# Editing a minibinder against a mycobacterial histidine phosphatase family protein

The binder covers a patch of neighbouring helices and adjoining loops on its target, a histidine phosphatase family protein from Mycobacteriaceae. Alanines and threonines offer close packing here, alongside an isoleucine, a tyrosine and several charged side chains. The 64-residue minibinder meets this surface with two helices.

Target sequence: MRLLGSARTPGRRIWVIRHGESTWNARGLMQRQIAHPPLTAKGIEQAYAAGFSLRHRDIGQIVTSDAVRTRQTAAAMATVLEVPVIVDPRLRERDWLATPGPAPIGSRTPQRLEDPRPRVAEALTALAGLGADSAVVTHGDIVCALLDMLAARTAETAHWGDGMSVPNGAVVPMPMAHLRGAGGGSQP

Starting binder sequence: MSEPPTNREKAAFELLSLASDAFLRKSADPEGTDEEKEDQGRVLGRAARLVLVVLEERRERARR

Folding the sequences together gives this model.
């Protein structure tokens, strides 16, 4: 009967944030795992707005990837939410495996892209034991990967690269139970 | 160091640190435009003003 009780109780959520506008977003450049581009002033405003939108949610912590743009987003949110910020590199943007440096949007080679779902699922597993929701600050392709996990889609999904991306600073609620273990598997 | 920093204070100082590094990087960038440098200056200024706010909040708490 615990399953019935759990079904009636609102499940724990994560609140997934795509970092605010960075200087490379403003220039139309893809960043991938390049860490140094900072937020624009507009990106900082988006980060504060994301924090304000969550003021009345039960957020116990913010977890962020280690890029400057995500750390700035997380820190701005933390000044509003007054919760700890934890850096987890497993939340980095999708790796483009063979394409270094800045590139114009639309120059991707999909067959050379990392499937980030296993490492993201591992990061989310660490959040499952907490007594509150978490805010997760990450990148556009990671938001798409999480949506793919919720939809149980294969790695061949075309969400990213066809213009289906959330705006900078967007806050997307996702149920934790559907994300734990969905992309994860033991490796021998 | 009598009182440890609060989560809000830690975040404000982190914002200032990141904004300072970003401003210096843009200022040294030979491809950086004046508009981009000014934008990063606005980010730095806002981070600095926030640190002043949280330091005042800290002083107010210490007086209670």
């Amino acid at each position: 009967m615990r399953l019935l009780g759990s079904a009636r109780t609102p499940g724990r959520r994560i609140w997934v944030i795509r970092h605010g506008e960075s200087t490379w977003n403003a220039r139309g450049l893809m960043q991938r795992q390049i860490a140094h581009p900072p937020l624009t002033a507009k990106g900082i405003e988006q980060a504060y707005a994301a924090g304000f939108s969550l003021r009345h949610r039960d957020i116990g912590q913010i977890v962020t990837s280690d890029a400057v743009r995500t750390r700035q987003t997380a820190a701005a949110m933390a000044t509003v939410l007054e919760v700890p910020v934890i850096v987890d590199p497993r939340l980095r943007e999708r790796d483009w495996l063979a394409t270094p440096g800045p590139a114009p949007i639309g120059s991707r080679t999909p067959q050379r892209l990392e499937d980030p779902r296993p490492r993201v699922a591992e990061a989310l597993t660490a959040l499952a034991g907490l007594g509150a929701d978490s805010a997760v600050v990450t990148h556009g392709d990671i938001v798409c990967a999480l949506l793919d996990m919720l939809a149980a889609r294969t790695a061949e999904t075309a969400h990213w690269g066809d213009g289906m991306s959330v705006p900078n600073g967007a806050v997307v609620p996702m149920p934790m139970a559907h994300l734990r273990g969905a992309g994860g598997g033991s490796q021998p | 160091m009598s009182e440890p920093p609060t989560n809000r204070e830690k975040a404000a100082f982190e914002l200032l640190s990141l904004a300072s590094d970003a401003f210096l990087r843009k200022s040294a960038d030979p491809e950086g435009t004046d508009e981009e440098k000014e934008d990063q200056g606005r980010v730095l200024g806002r981070a600095a003003r926030l640190v002043l706010v949280v330091l005042e909040e800290r002083r107010e708490r210490a007086r209670r």

All structures and outcomes described here are computed predictions, and none comes from an experiment. Each step edits the binder, working from the best design so far.

## Step 1. Leu50His

Leu50, on the binder's second helix, rests against target Thr79. The predicted affinity of the Leu50His variant comes out far behind that of the starting design. No reliable pose emerges, perhaps because a polar ring substitutes poorly for leucine's nonpolar packing. The edit is dropped.

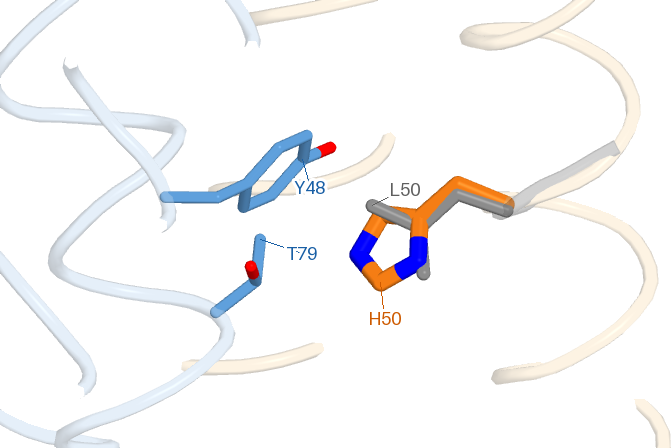
Leu50His is laid onto the earlier pose, with the old side chain gray, the new one orange, and target Tyr48 and Thr79 blue. Each close-up shows one of several predicted models, with close polar atoms joined by dashes; a bond that most other predictions lack is treated as absent in the text.

## Step 2. Asn7Leu

Asn7, early in the first helix, lies against target loop residues Glu82, Val83 and Pro84. With Asn7Leu, the binder is predicted to hold the target much less firmly. Its placement becomes uncertain. Leucine is similar in size, which suggests that the polar amide matters, and Asn7 stays.

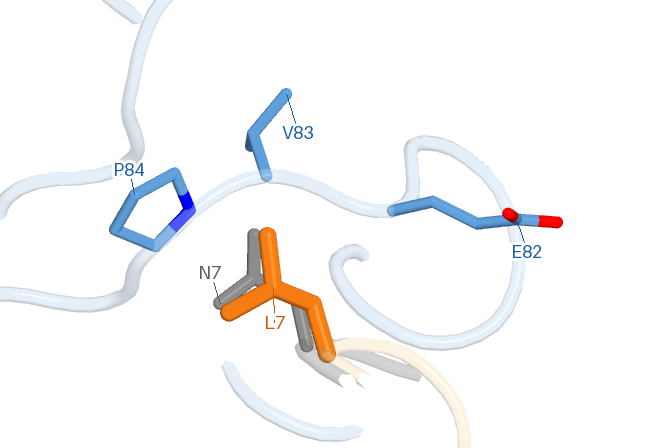
Asn7Leu appears beside target Glu82, Val83 and Pro84.

## Step 3. Ala22Phe + Asp39Tyr + Arg46Val

Binder Ala22 touches target Pro38. Asp39 meets target Thr40 and Ala41, hydrogen-bonding to the latter's backbone, while Arg46 forms a salt bridge with target Glu45 and leans on Tyr48. Predicted binding deteriorates sharply with these edits, leaving no dependable pose. Aromatic crowding or lost polar contacts could be responsible, and all three are discarded.

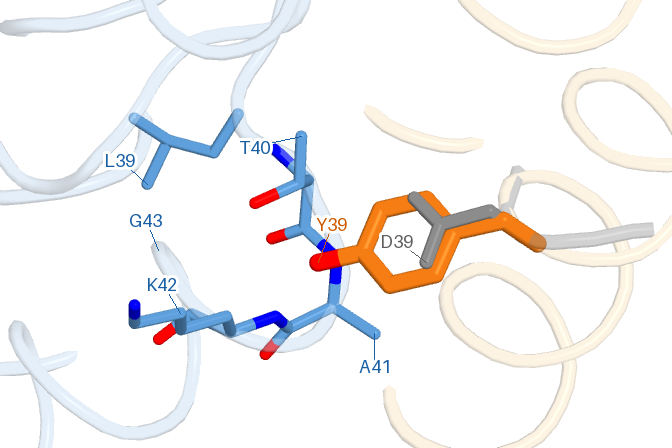
Asp39Tyr is laid onto the earlier pose near target Leu39, Thr40 and Ala41.

## Step 4. Val53Ile

Val53, on the second helix, makes no lasting contact with the target. If Val53Ile is engineered into this binder, the target is expected to find it a tighter partner. Ile53 makes no lasting contact either, but binder Glu36 gains a salt bridge with target Arg27. The benefit may therefore be indirect. This becomes the best design so far.

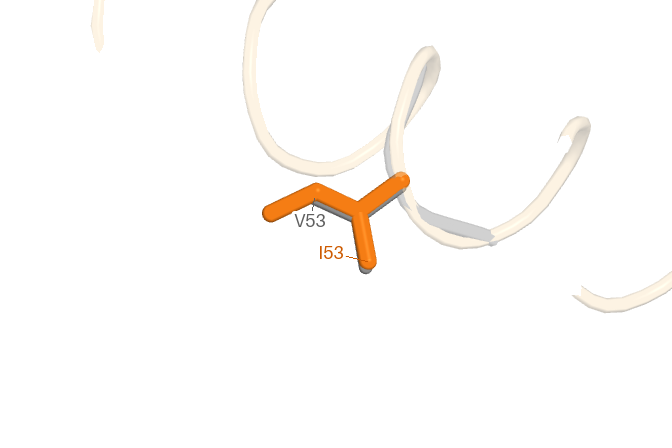
Val53Ile is shown with no target residue close enough to draw.

## Step 5. Arg8Met + Ala11Trp + Leu15Met

Binder Arg8 hydrogen-bonds to the backbone of target Thr79 and touches Glu82. Ala11 sits against target Ala75, Ala78 and Thr79, and Leu15 against target Gln72, Ala75 and Ala76. The variant's computed affinity falls far behind the best design so far, with no trustworthy pose. Tryptophan may be too large for this close approach, although its effect is not isolated. None is kept.

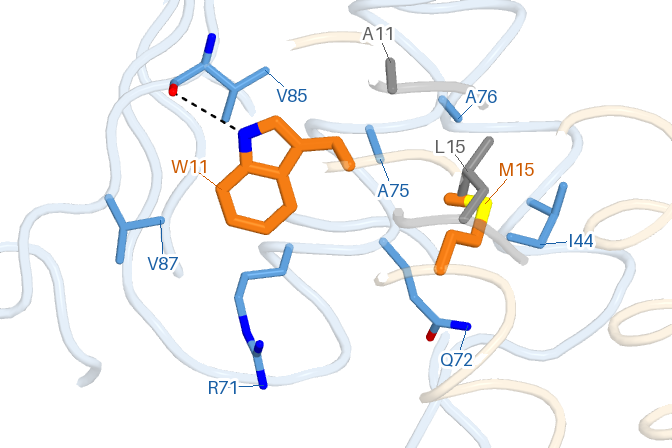
Leu15Met and Ala11Trp appear with target residues including Gln72, Ala75 and Ala76.

## Step 6. Gly32Ala + Val43Thr + Arg46Met

Gly32, in the binder's loop, has no regular target partner. Val43 touches target Ala41 and Ile44, and Arg46 engages target Glu45 and Tyr48. With these edits, the modelled hold is much weaker. The binder shifts, none of the new residues keeps a contact, and packing on target Ala75 and Ala41 is lost elsewhere. Threonine's hydroxyl may suit the nonpolar patch poorly. The set is rejected.

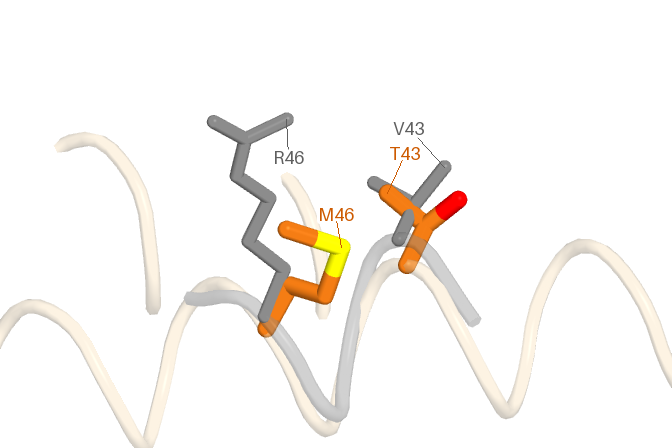
Val43Thr and Arg46Met are shown with the old binder laid onto the new pose.

## Step 7. Asn7Ser + Glu36Leu + Asp39Leu

Binder Asn7 meets the target's Glu82 to Pro84 loop, Glu36 pairs with target Arg27, and Asp39 engages target Thr40 and Ala41. Computed binding worsens greatly. The binder adopts another pose, with all three positions disengaged. Leucine can supply neither a salt bridge nor a side-chain hydrogen bond, which plausibly contributes. The edits are dropped.

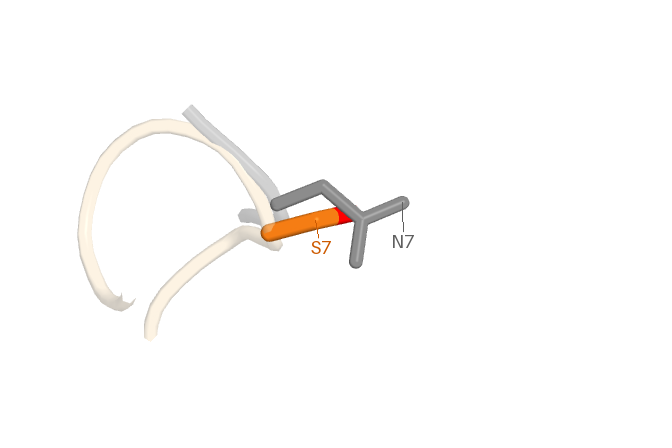
Asn7Ser is shown with the old binder superimposed on the new pose.

## Step 8. Glu14Asp

Glu14, on the first helix, lies against target Ala75. With Glu14Asp built in, the target is predicted to find the binder a far looser partner. The pose shifts, and Asp14 only grazes Ala75. Aspartate keeps the charge but favors helices less, a possible cause. Glu14 is retained.

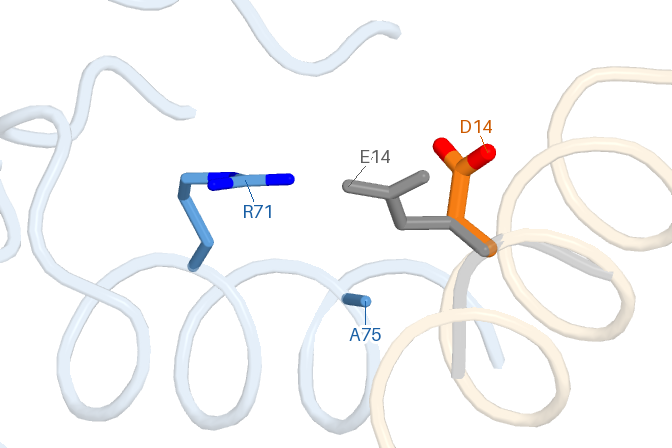
Glu14Asp appears beside target Arg71 and Ala75.

## Step 9. Asn7Val

Binder Asn7 contacts target Glu82, Val83 and Pro84. The Asn7Val variant comes out far behind in predicted affinity. Val7 no longer reaches Pro84, and binder Ala11 loses target Ala75, although Arg46 gains packing against target Glu45. Asparagine often caps the start of a helix, a role that valine and leucine would both fill poorly. Asn7 stays.

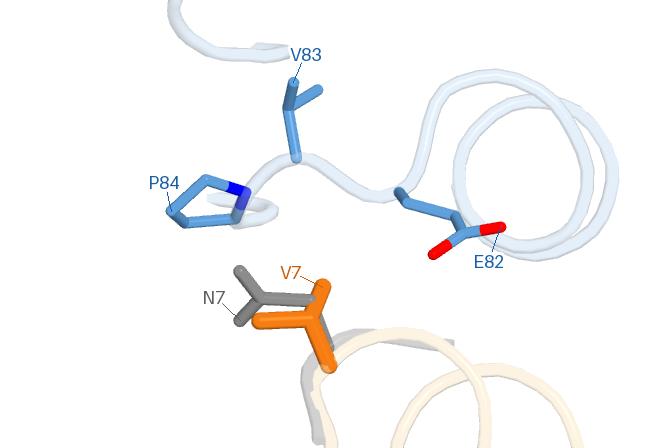
Asn7Val appears with target Glu82, Val83 and Pro84.

## Step 10. Ala12Lys

Ala12, on the first helix, just brushes target Thr79. With Ala12Lys, the binder is expected to hold far less firmly, and no convincing pose is found. A long, charged side chain may be hard to accommodate, but so light a contact explains little. The edit is discarded.

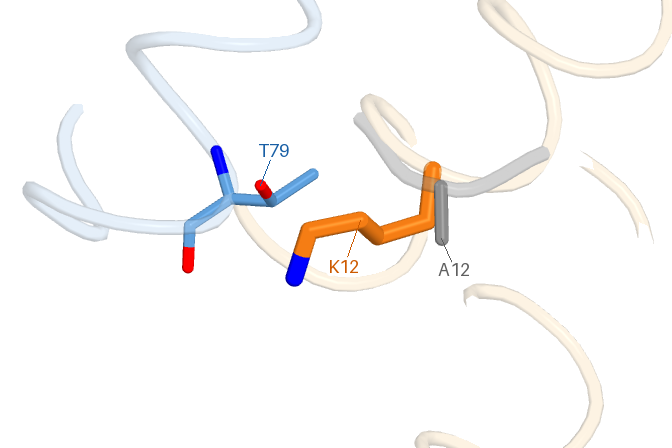
Ala12Lys is laid onto the earlier pose beside target Thr79.

## Step 11. Glu14Arg + Ala22Asn + Arg46Met

Binder Glu14 touches target Ala75, Ala22 touches target Pro38, and Arg46 engages target Glu45 and Tyr48. Predicted binding improves over the best design so far.

Arg14 only skims Ala75, Asn22 keeps Pro38, and Met46 trades the salt bridge for packing against target Ala41, Ile44 and Glu45. Binder Leu15 and Leu50 now reach target Tyr48, and Arg8 settles against target Thr79. Binder Arg25 leaves target His36, while Lys26 no longer sits near the like-charged target Arg27.

Broader nonpolar packing and less repulsion may explain the gain. No single edit can take the credit, especially as Arg46Met also belongs to the losing set in step 6. All three are carried forward.

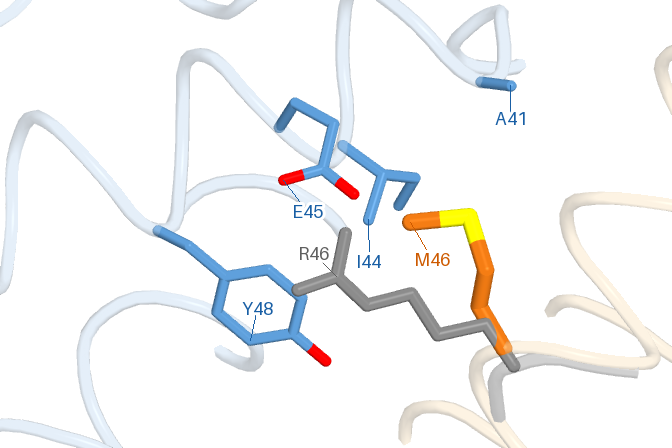
Arg46Met appears with target Ala41, Ile44, Glu45 and Tyr48.

## Step 12. Asn22Ala + Glu38Ala + Met46Arg

Binder Asn22 meets target Pro38, Glu38 has no consistent contact, and Met46 covers target Ala41, Ile44 and Glu45. These edits are predicted to give the target a much looser partner. The binder sits differently, with none of the three engaged. Losing methionine's packing may contribute, though both restored residues are tolerated in earlier designs. None is adopted.

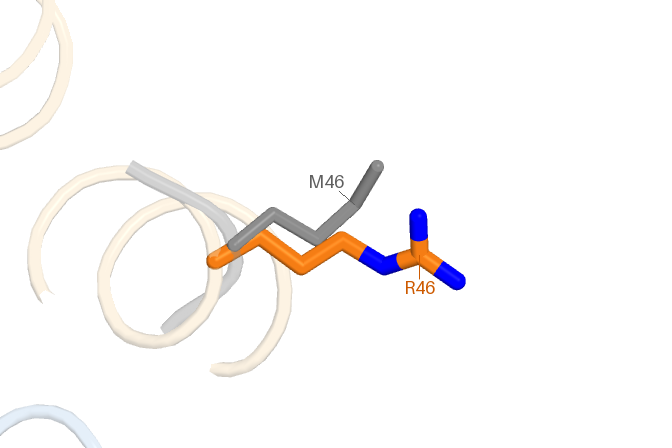
Met46Arg is shown with the old binder laid onto the new pose.

## Step 13. Leu15Arg + Leu18Phe + Leu50Ile

Binder Leu15 touches target Tyr48, Gln72, Ala75 and Ala76. Leu18 meets target Arg71 and Gln72, and Leu50 meets target Tyr48 and Thr79. The variant's modelled affinity lags far behind. In its altered pose, all these contacts vanish. Burying a charge at position 15 is a plausible cost, as is reshaping the other two side chains. The leucines stay.

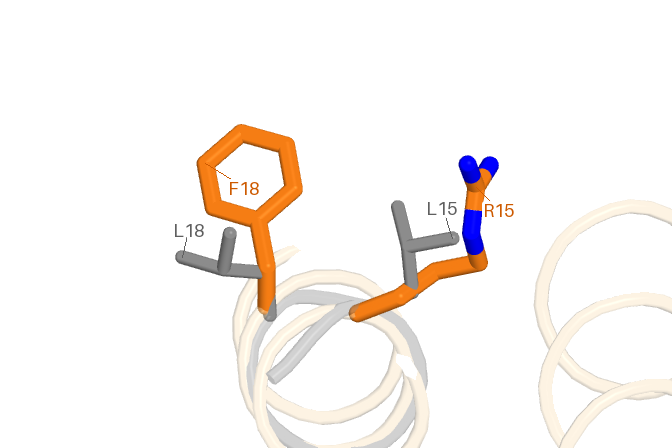
Leu15Arg and Leu18Phe are shown with the old binder superimposed on the new pose.

## Step 14. Ala11Met + Arg42Glu + Leu50Asp

Binder Ala11 nestles against target Ala75, Ala78 and Thr79, Arg42 grazes target Ala41, and Leu50 meets target Tyr48 and Thr79. With these edits, the predicted hold is far weaker and the pose unresolved. Bulk at position 11 and charge at position 50 are likely liabilities, though neither is tested alone. The set is rejected.

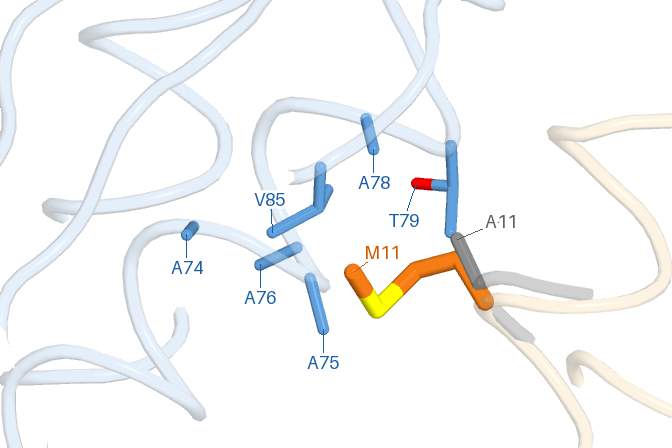
Ala11Met is laid onto the earlier pose among target residues including Ala75, Ala78 and Thr79.

## Step 15. Asp39Glu

Binder Asp39 lies against target Thr40 and Ala41 and hydrogen-bonds to the Ala41 backbone. Predicted binding deteriorates greatly with Asp39Glu. The binder takes a different pose, in which Glu39 has no stable target contact. Since the charge is unchanged, the hydrogen bond probably depends on side-chain length. Asp39 stays.

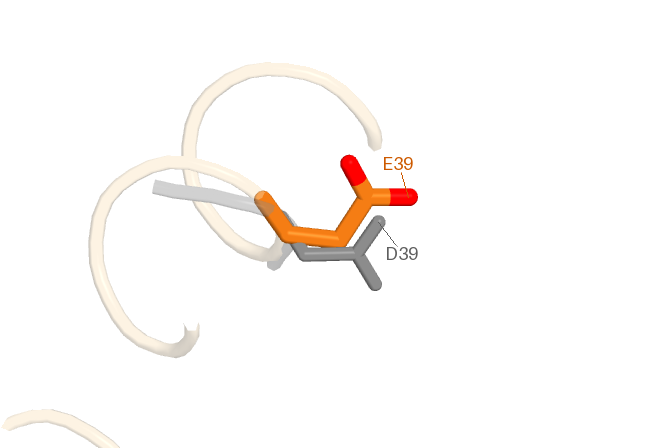
Asp39Glu is shown with the old binder laid onto the new pose.

## What this target wants from a binder

The best design overall carries Glu14Arg + Ala22Asn + Arg46Met + Val53Ile. It is predicted to bind far better than the start, with a confidently modelled interface.

Final binder sequence: MSEPPTNREKAAFRLLSLASDNFLRKSADPEGTDEEKEDQGRVLGMAARLVLIVLEERRERARR

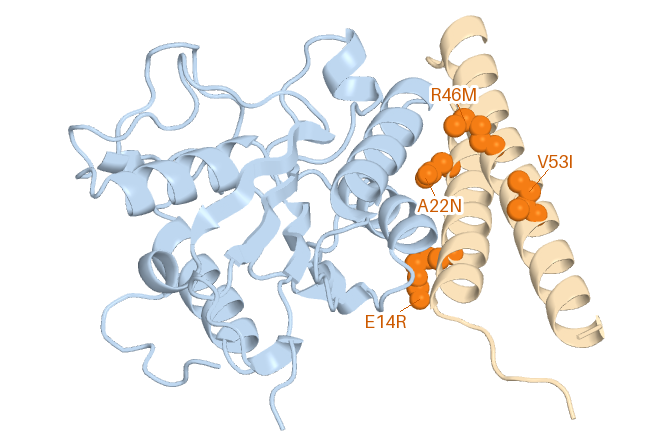
The final complex shows the target in pale blue, the binder in pale orange, and side chains that differ from the start as orange spheres.

On the binder's first helix, the predictions favor Asn7 beside the target's Glu82 to Pro84 loop, Arg8 bonding to the backbone of target Thr79, and a small Ala11. Leu15 and Leu18 supply nonpolar packing around target Gln72, and Asn22 meets target Pro38.

On the second helix, they favor polar anchors followed by nonpolar side chains. Glu36 pairs with target Arg27, while Asp39 and Gln40 bond to the backbones of target Ala41 and Leu39, respectively. Val43, Met46 and Leu50 then cover target Ala41, Ile44 and Tyr48, with isoleucine preferred to valine just beyond, at binder position 53.

Single edits argue against leucine or valine at binder position 7, lysine at 12, aspartate at 14, glutamate at 39 and histidine at 50. Less certainly, the predictions for combined edits discourage bulk at 11 and polar or charged side chains at 15 and 43.